# Changing a minibinder against an Actinomyces HNH protein

The target was an HNH nuclease domain-containing protein from Actinomyces.

Target sequence: MRFPAYIKDVDLQKREFIIDIDDSIPYGNLTTPPPIEKKYKSRWMKERIHQHDFREHVLSVYKISCAVCDLPHAQLLEASHIIADAKETGVPEVSNGLALCRLHHTAYDRHLLGIDADRRIHVATRAKSIETTHLQTGLLKFEGGSLTHVPTSKQMHPDGDRLAEHFEDFLRAEAHTTR

Starting binder: GNINPKVKIMKHTLTLKAKYKGKFYTRTVTFEAYDDDSEEAFIEKMFDAAISGARRMAEIILNQ

Here is the predicted structure of the unmutated complex.
């Protein structure tokens, strides 16, 4: 092969490919296995498709609205993992996802907002130390309620064991705060 | 049940970007996929077109 070219990076949303051109490999002198473009494709595709599929699927089954506040704007929504990707049980399934607006997504990840296995909403004590209209309307008013909706199909419901696992972290954070 | 869908060939585009000896290059590549292709099959076809296009881009750049 005389003109080695490699896919360096991919943006699947924009369908843009960054190509690396390396003419330092002489024709006929390739002693290493050729770059495995199909191996790069398989690894990059699985990692990137998995992330894009999860978001699209989670938001779709939650009808593109926040499960806490019903905000219906895709650009302001996240597909939140109940169990993080880095953990053994953090699989990219819809049942490991919640559609949350950016406020509630961040609050959930930082354990300012808790969601127990019965889908009841809890607000951390340290989130109550600042009395503003924004926190009242954006967080505190949901305390003691339940998620406004979940996917229609039971197989797609947020997984109760995963909710419980995430909620244990909320309770640990709460215990450190309240002493 | 019975399924007799008409499978349509759809044209799609992707963009290749390269930097070579301080100069930037951009090319648009078209590829075909069926309207009932799975997401995995679609992305496989897109990557195959990108790889072929990247080799053509490199051939043109390096042989000038």
């Amino acid at each position: 092969m005389r003109f080695p070219a490699y896919i360096k990076d991919v943006d699947l949303q924009k369908r843009e490919f960054i190509i690396d051109i390396d003419d330092s490999i002489p024709y006929g002198n390739l002693t290493t296995p050729p770059p495995i473009e199909k191996k790069y494709k398989s690894r990059w595709m699985k990692e990137r498709i998995h992330q894009h599929d999860f978001r699209e699927h989670v938001l779709s089954v939650y009808k593109i609205s926040c499960a806490v506040c019903d905000l219906p704007h895709a650009q302001l929504l996240e597909a939140s993992h109940i169990i993080a990707d880095a953990k053994e049980t953090g699989v990219p399934e819809v049942s490991n996802g919640l559609a949350l607006c950016r406020l509630h997504h961040t609050a959930y990840d930082r354990h300012l907002l808790g969601i127990d296995a019965d889908r009841r909403i809890h607000v951390a004590t340290r989130a109550k130390s600042i009395e503003t209209t924004h926190l009242q309307t954006g967080l505190l008013k949901f305390e003691g309620g339940s998620l406004t909706h979940v996917p229609t199909s039971k197989q797609m419901h947020p997984d109760g064991d995963r909710l419980a696992e995430h909620f244990e972290d909320f309770l640990r954070a709460e215990a450190h705060t309240t002493r | 049940g019975n399924i007799n869908p008409k499978v349509k060939i759809m044209k799609h585009t992707l963009t290749l970007k390269a930097k070579y000896k301080g100069k930037f290059y951009t090319r648009t590549v078209t590829f075909e996929a069926y309207d009932d292709d799975s997401e995995e099959a679609f992305i496989e076809k897109m990557f195959d077109a990108a790889i072929s296009g990247a080799r053509r881009m490199a051939e043109i750049i390096l042989n000038q």

Every structure and every shift in binding described here was computed, and none was measured.

## 1. K17E+R55Y

For this mutant, we expected weaker binding than for the starting design, which remained the baseline. Lys17, on the binder's first strand, had formed a salt bridge with target Glu16. Glutamate kept the backbone hydrogen bonds but put like charges side by side. On the binder's helix, Tyr55 gave up arginine's salt bridge to target Glu37. Either change could have been responsible.

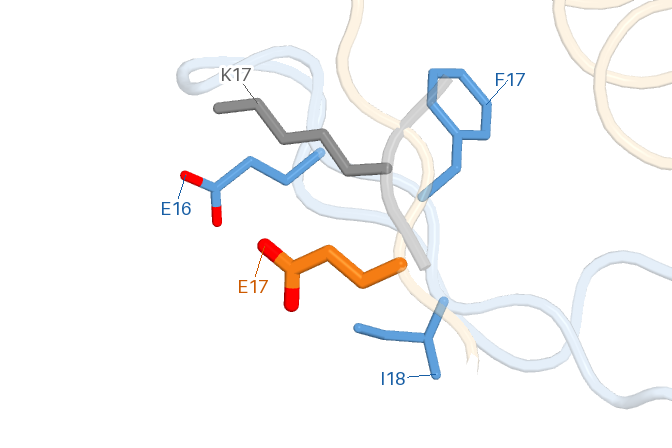
K17E beside target Glu16, Phe17 and Ile18, with the old side chain gray, the new one orange and target residues blue. Throughout, dashed lines are the polar contacts of just the one model drawn; the description keeps to bonds found in a majority of the models.

## 2. H12E+A54S

The prediction for H12E+A54S was that binding went up, making it the new baseline. On the binder's strand, His12 had hydrogen-bonded to target Arg15. Glu12 formed salt bridges with target Arg15 and Lys63 and a hydrogen bond to Thr152, suggesting that an acid suited this basic patch. Helix residue Ser54 touched target Ile19, as alanine had, and binder Asp35 gained bonds to target Lys154. Neither change was tested alone.

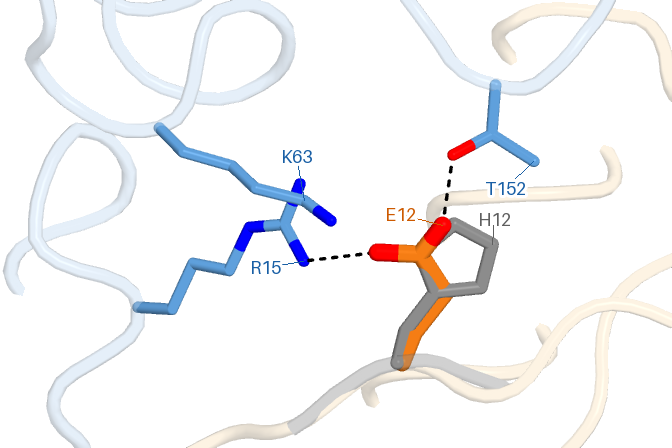
H12E with target Arg15, Lys63 and Thr152, the old binder overlaid on the new pose.

## 3. T13W+M57A

Next came T13W+M57A, which was predicted to reduce binding and was dropped. On the strand, Trp13 lay against target Arg15, which threonine had only grazed. On the helix, Ala57 lost methionine's contact with target Ile19. The binder shifted, and its Glu12 let go of target Lys63 and Thr152, perhaps outweighing new backbone bonds farther along the strand.

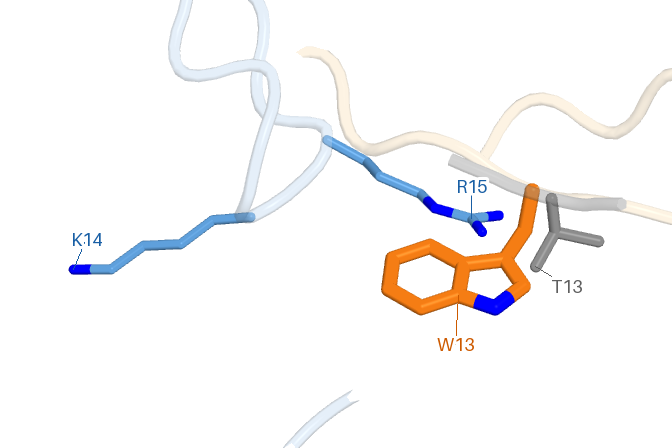
T13W beside target Lys14 and Arg15.

## 4. K17P

With K17P, the modelled association seemed to deteriorate, so the baseline stood. Proline still touched target Ile18 and bonded to the backbone of Ile19, but lost the salt bridge to Glu16 and the backbone bond to Phe17. Having neither a charge nor a backbone NH, it was probably a poor fit for a strand pairing with the target.

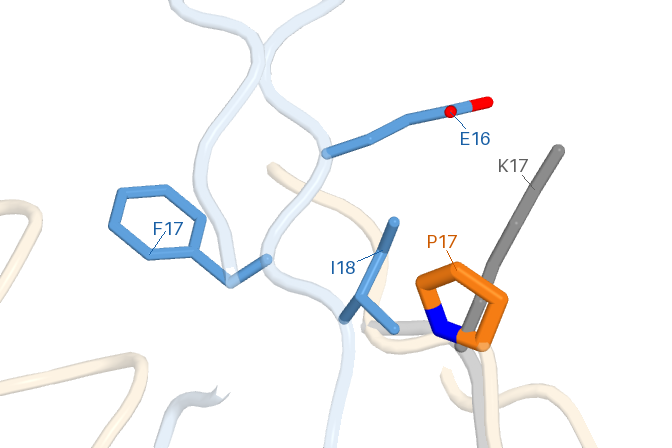
K17P beside target Glu16, Phe17 and Ile18.

## 5. D35E+S54A

The computed binding outlook for D35E+S54A was negative, and neither change was kept. In the binder's loop, Asp35 had held target Lys154 through a backbone bond and a salt bridge, whereas Glu35 found no lasting partner. Position 54 touched target Ile19 either way. Binder Glu12 also lost target Lys63 and Thr152. These losses may explain the result, though they cannot be assigned to one change.

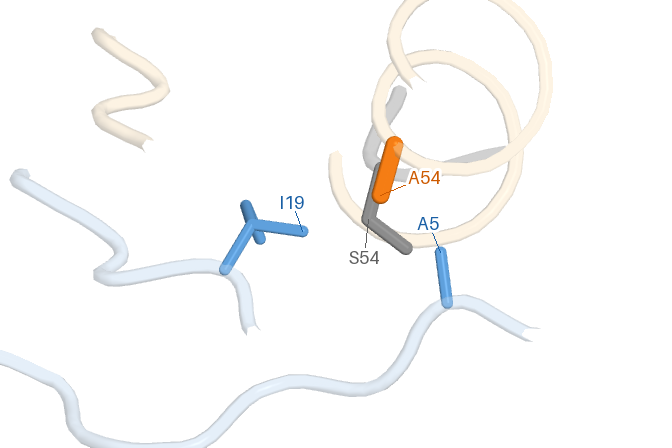
S54A near target Ala5 and Ile19.

## 6. E12D

Predicted binding after E12D was much stronger, and this mutant, still carrying Ser54, became the baseline. Aspartate kept glutamate's target partners: Arg15, Lys63 and Thr152. Among other gains and losses, binder Asp35 added a backbone bond to target Ser153, and binder Phe42 met target Thr152. The shorter acid may have seated this region more snugly, but the contacts did not clearly explain so large a gain.

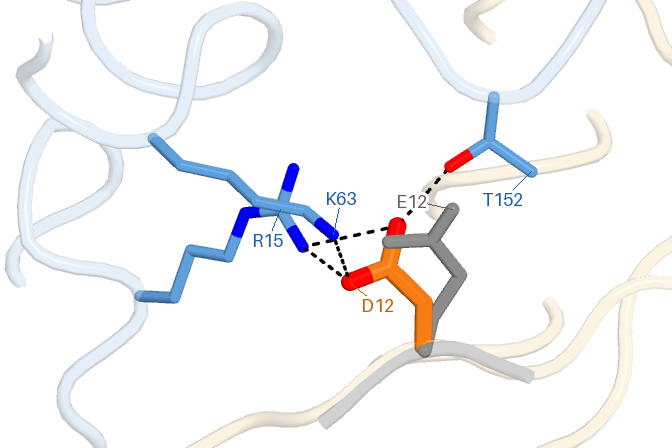
E12D with target Arg15, Lys63 and Thr152.

## 7. D35E+E39Y

For D35E+E39Y, we expected stronger binding than the baseline's, and both changes were carried forward. On the helix, Tyr39 preserved glutamate's hydrogen bond to target His57 and its contacts with Val94 and Met156, while also reaching Val61 and Val91. An aromatic ring with a polar tip plausibly suited this largely hydrophobic pocket. Binder Glu35 kept the loop's bonds to target Ser153 and Lys154 this time. D35E had also appeared in a losing pair, so its own contribution was unclear.

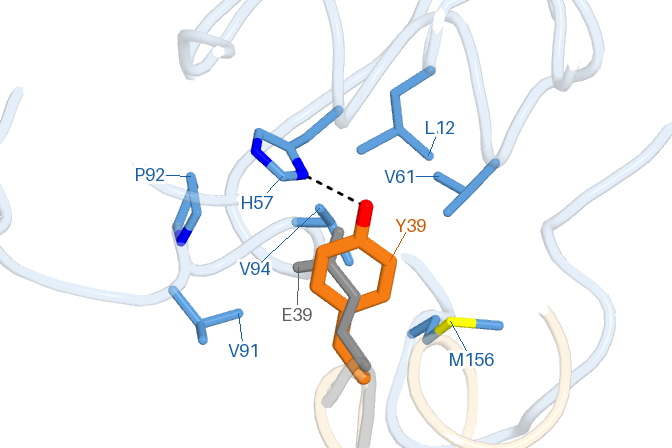
E39Y among target His57, Val61, Val91, Val94 and Met156.

## 8. D36N+A58I

The prediction for D36N+A58I was that binding went sharply down, and the pair was discarded. Loop residue Asn36 lost aspartate's faint contacts with target Ser153 and Gln155. On the helix, Ile58 pressed against target Tyr6, Ile19, Ile21 and Ile25, where alanine had only skimmed the surface. The binder moved, and its Asp12 lost target Lys63 and Thr152. The added bulk may have levered it out of place.

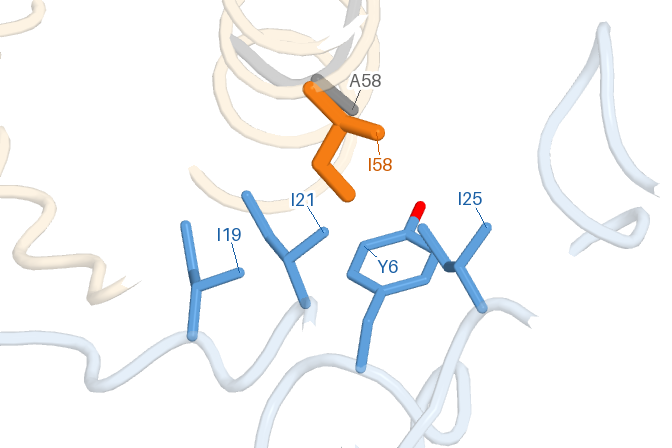
A58I with target Tyr6, Ile19, Ile21 and Ile25, the old binder overlaid on the new pose.

## 9. K17F

Next came K17F, which was predicted to reduce binding greatly and was not kept. Phenylalanine preserved the backbone pairing and still lay against target Glu16 and Ile18, but could not form the salt bridge to Glu16. Binder Tyr39 also lost its hydrogen bond to target His57. Together with the glutamate and proline mutants, this suggested that lysine's positive charge mattered.

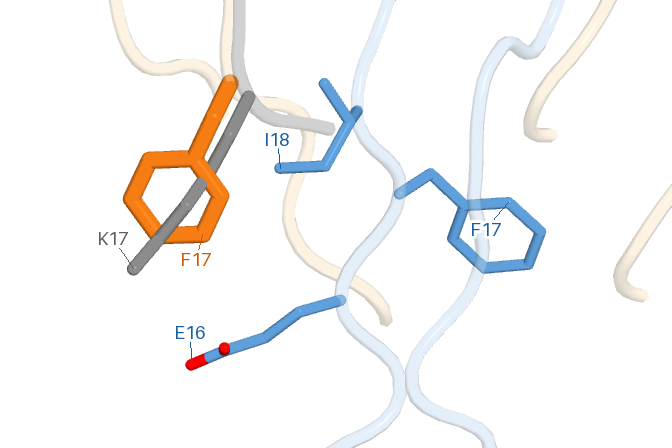
K17F beside target Glu16, Phe17 and Ile18.

## 10. D12S

With D12S, the modelled association seemed to deteriorate badly, so Asp12 stayed. Serine only brushed target Arg15. The salt bridges to Arg15 and Lys63 and the hydrogen bond to Thr152 disappeared, and the binder shifted. A small polar group apparently could not stand in for a negative charge.

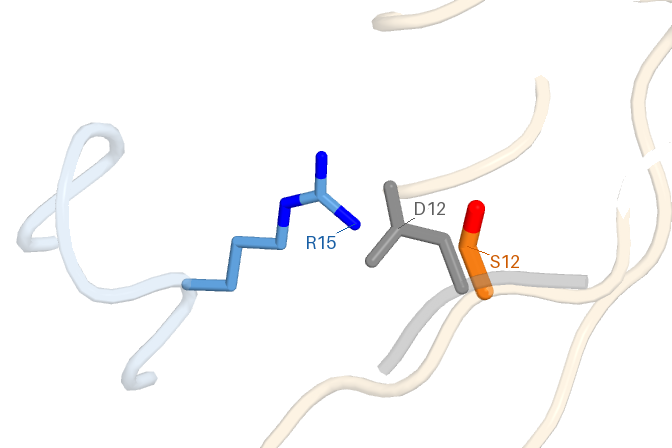
D12S near target Arg15, the old binder overlaid on the new pose.

## 11. T15S+E35D

The computed binding outlook for T15S+E35D was strongly negative, leaving the baseline in place. Strand residue Ser15 still paired with target Arg15 and Phe17, and loop residue Asp35 still held target Ser153 and Lys154, so local contacts did not explain the drop. Elsewhere, binder Tyr39 lost target Val94. Serine favors strands less than threonine does, which may have contributed.

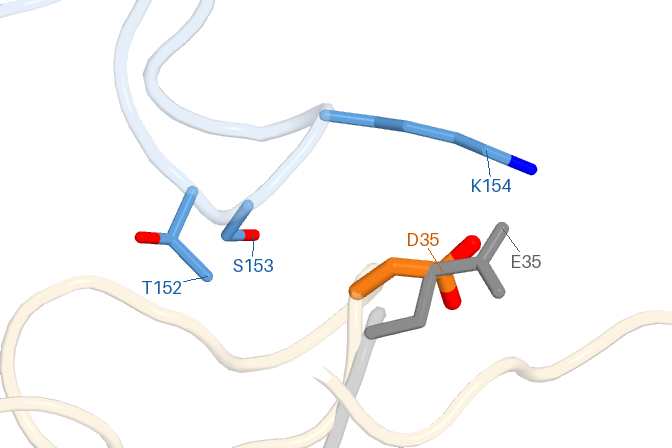
E35D beside target Thr152, Ser153 and Lys154.

## 12. M10Q

Predicted binding after M10Q was much weaker, and methionine was retained. Both side chains rested against target Thr152 from the binder's strand, and no contact was lost. Methionine's greater hydrophobicity may have mattered, but the contacts offered no explanation.

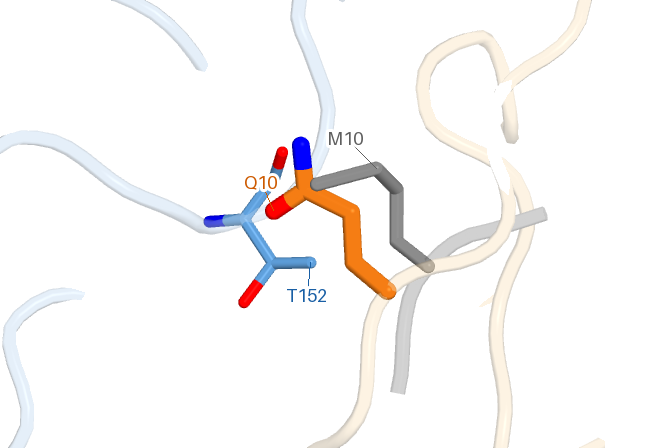
M10Q beside target Thr152.

## 13. D37Y

For D37Y, we expected far weaker binding than the baseline's, and it was set aside. This loop position made a backbone hydrogen bond to target Ser153 with either side chain. Binder Phe47 lost target Arg48 while other contacts appeared, leaving no clear cause for the large drop.

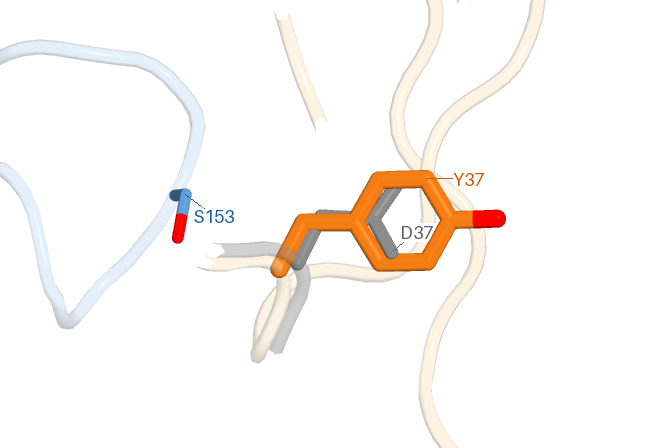
D37Y beside target Ser153.

## 14. E44R

The prediction for E44R was that binding went steeply down, so the baseline held. Helix residue Glu44 had leaned on target Met45, whereas arginine made no stable contact. The binder shifted, and its Phe47 also lost Met45. Reversing the charge may have been unfavorable near a target helix bearing Lys41 and Arg48.

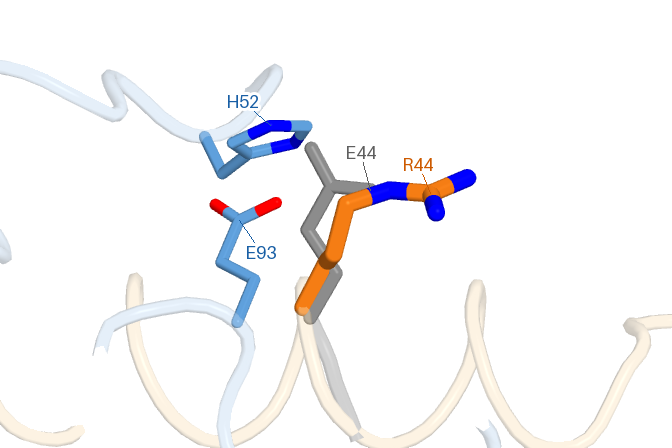
E44R with target His52 and Glu93, the old binder overlaid on the new pose.

## 15. L14E+I43N

Next came L14E+I43N, which was predicted to reduce binding severely and was rejected. Strand residue Leu14 had sat against target Phe17, and helix residue Ile43 against target Ile49. The mutant could not be placed reliably on the target, so its contacts were unknown. Polar groups are costly to bury, which may have undermined either hydrophobic site.

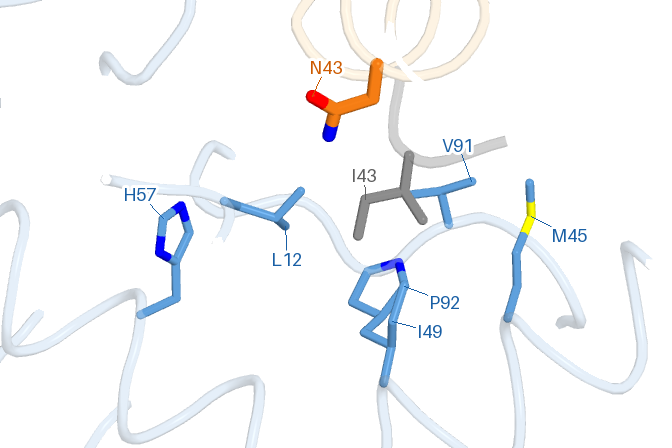
I43N with target Leu12, Met45, Ile49 and His57.

## 16. A50E

With A50E, the modelled association seemed to deteriorate markedly, and alanine stayed. On the helix, Ala50 had fitted against target Phe17. Glutamate reached target Ile7 as well, but probably at the cost of crowding a charge into a hydrophobic space. Binder Tyr39 lost target Val91, and binder Ile43 lost target Ile49.

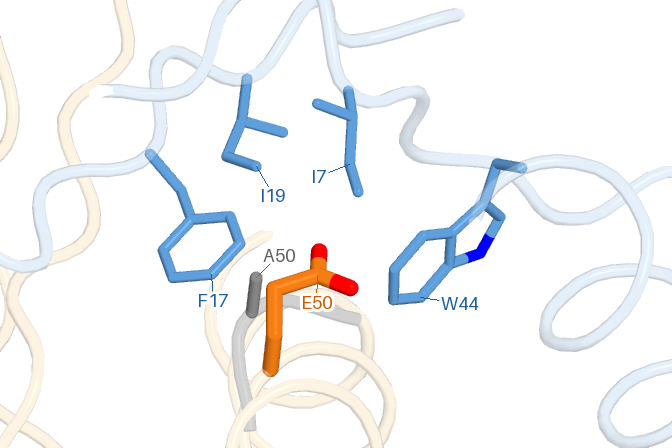
A50E among target Ile7, Phe17, Ile19 and Trp44.

## 17. L14A+Y39E

The computed binding outlook for L14A+Y39E was strongly negative, and the pair was dropped. Binder Ala14 touched target Arg15 and Phe17, though with less hydrophobic surface to offer than leucine. Binder Glu39 settled by target Glu93 and Val94, abandoning tyrosine's contacts with His57, Val61, Val91 and Met156. Binder Asp12 also lost target Lys63 and Thr152. Either change could have loosened the fit.

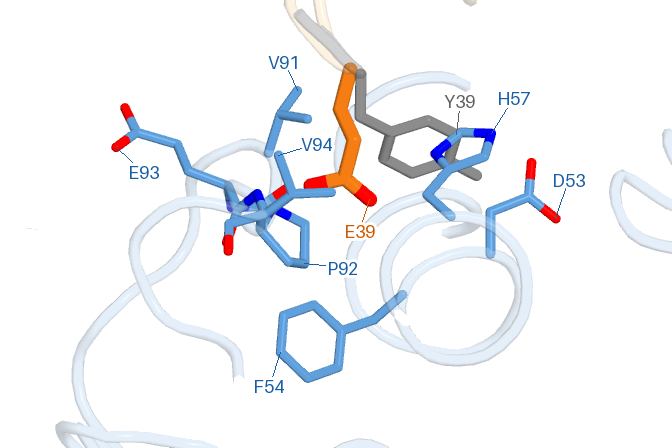
Y39E with target His57, Val91, Glu93 and Val94, the old binder overlaid on the new pose.

## 18. L14W+Y39E

Predicted binding after L14W+Y39E was much weaker, and the baseline was unchanged. Binder Trp14 spread beyond target Phe17 onto Leu12, Arg15 and Glu16. Binder Glu39 made a backbone bond to target Gln155 but kept only Met156 of tyrosine's partners. Y39E fared poorly with both a smaller and a larger residue at position 14, hinting that losing tyrosine was costly, although no mutant isolated it.

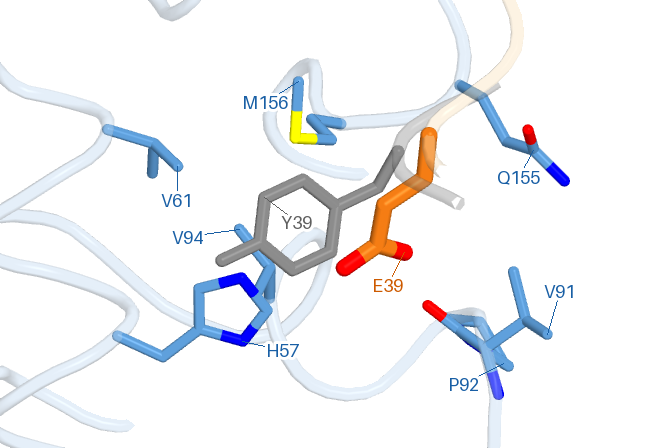
Y39E with target His57, Val61, Val94, Gln155 and Met156.

## The best design

Mutant 7 was the best overall, with predicted binding far stronger than the starting design's and a confidently modelled interface. Its net changes were H12D+D35E+E39Y+A54S.

Final binder: GNINPKVKIMKDTLTLKAKYKGKFYTRTVTFEAYEDDSYEAFIEKMFDAAISGSRRMAEIILNQ

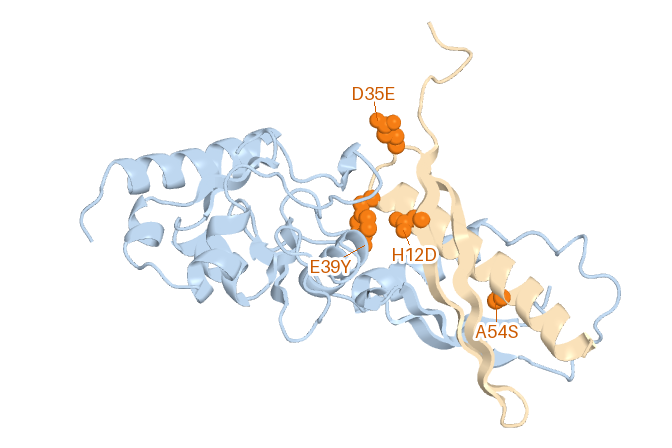
The final complex, with the target pale blue, the binder pale orange and side chains that differ from the start as orange spheres.

## What this target wants

The predictions favored a binder strand paired with the target's backbone from Arg15 to Ile19, supported by complementary charges. The clearest preferences were an acid at binder position 12, aspartate above glutamate, facing target Arg15 and Lys63, and lysine at position 17 facing target Glu16.

In the favored model, binder Leu14, Leu16, Met46, Phe47 and a small Ala50 covered target Phe17 with hydrophobic side chains, while binder Ile43 met target Ile49. Binder Tyr39 occupied the pocket by target His57, and binder Glu35 paired with target Lys154, although these two, like Ser54, were only tested alongside other changes.

The predictions argued against removing the charge at binder position 12 or 17, reversing it at 44, or putting polar groups into the hydrophobic contacts. M10Q and D37Y were also costly, for less evident reasons. Mutants with extra bulk at binder position 13, 14 or 58 gained local contacts yet fared worse, each with a second change present, so touching more of the target did not by itself improve predicted binding.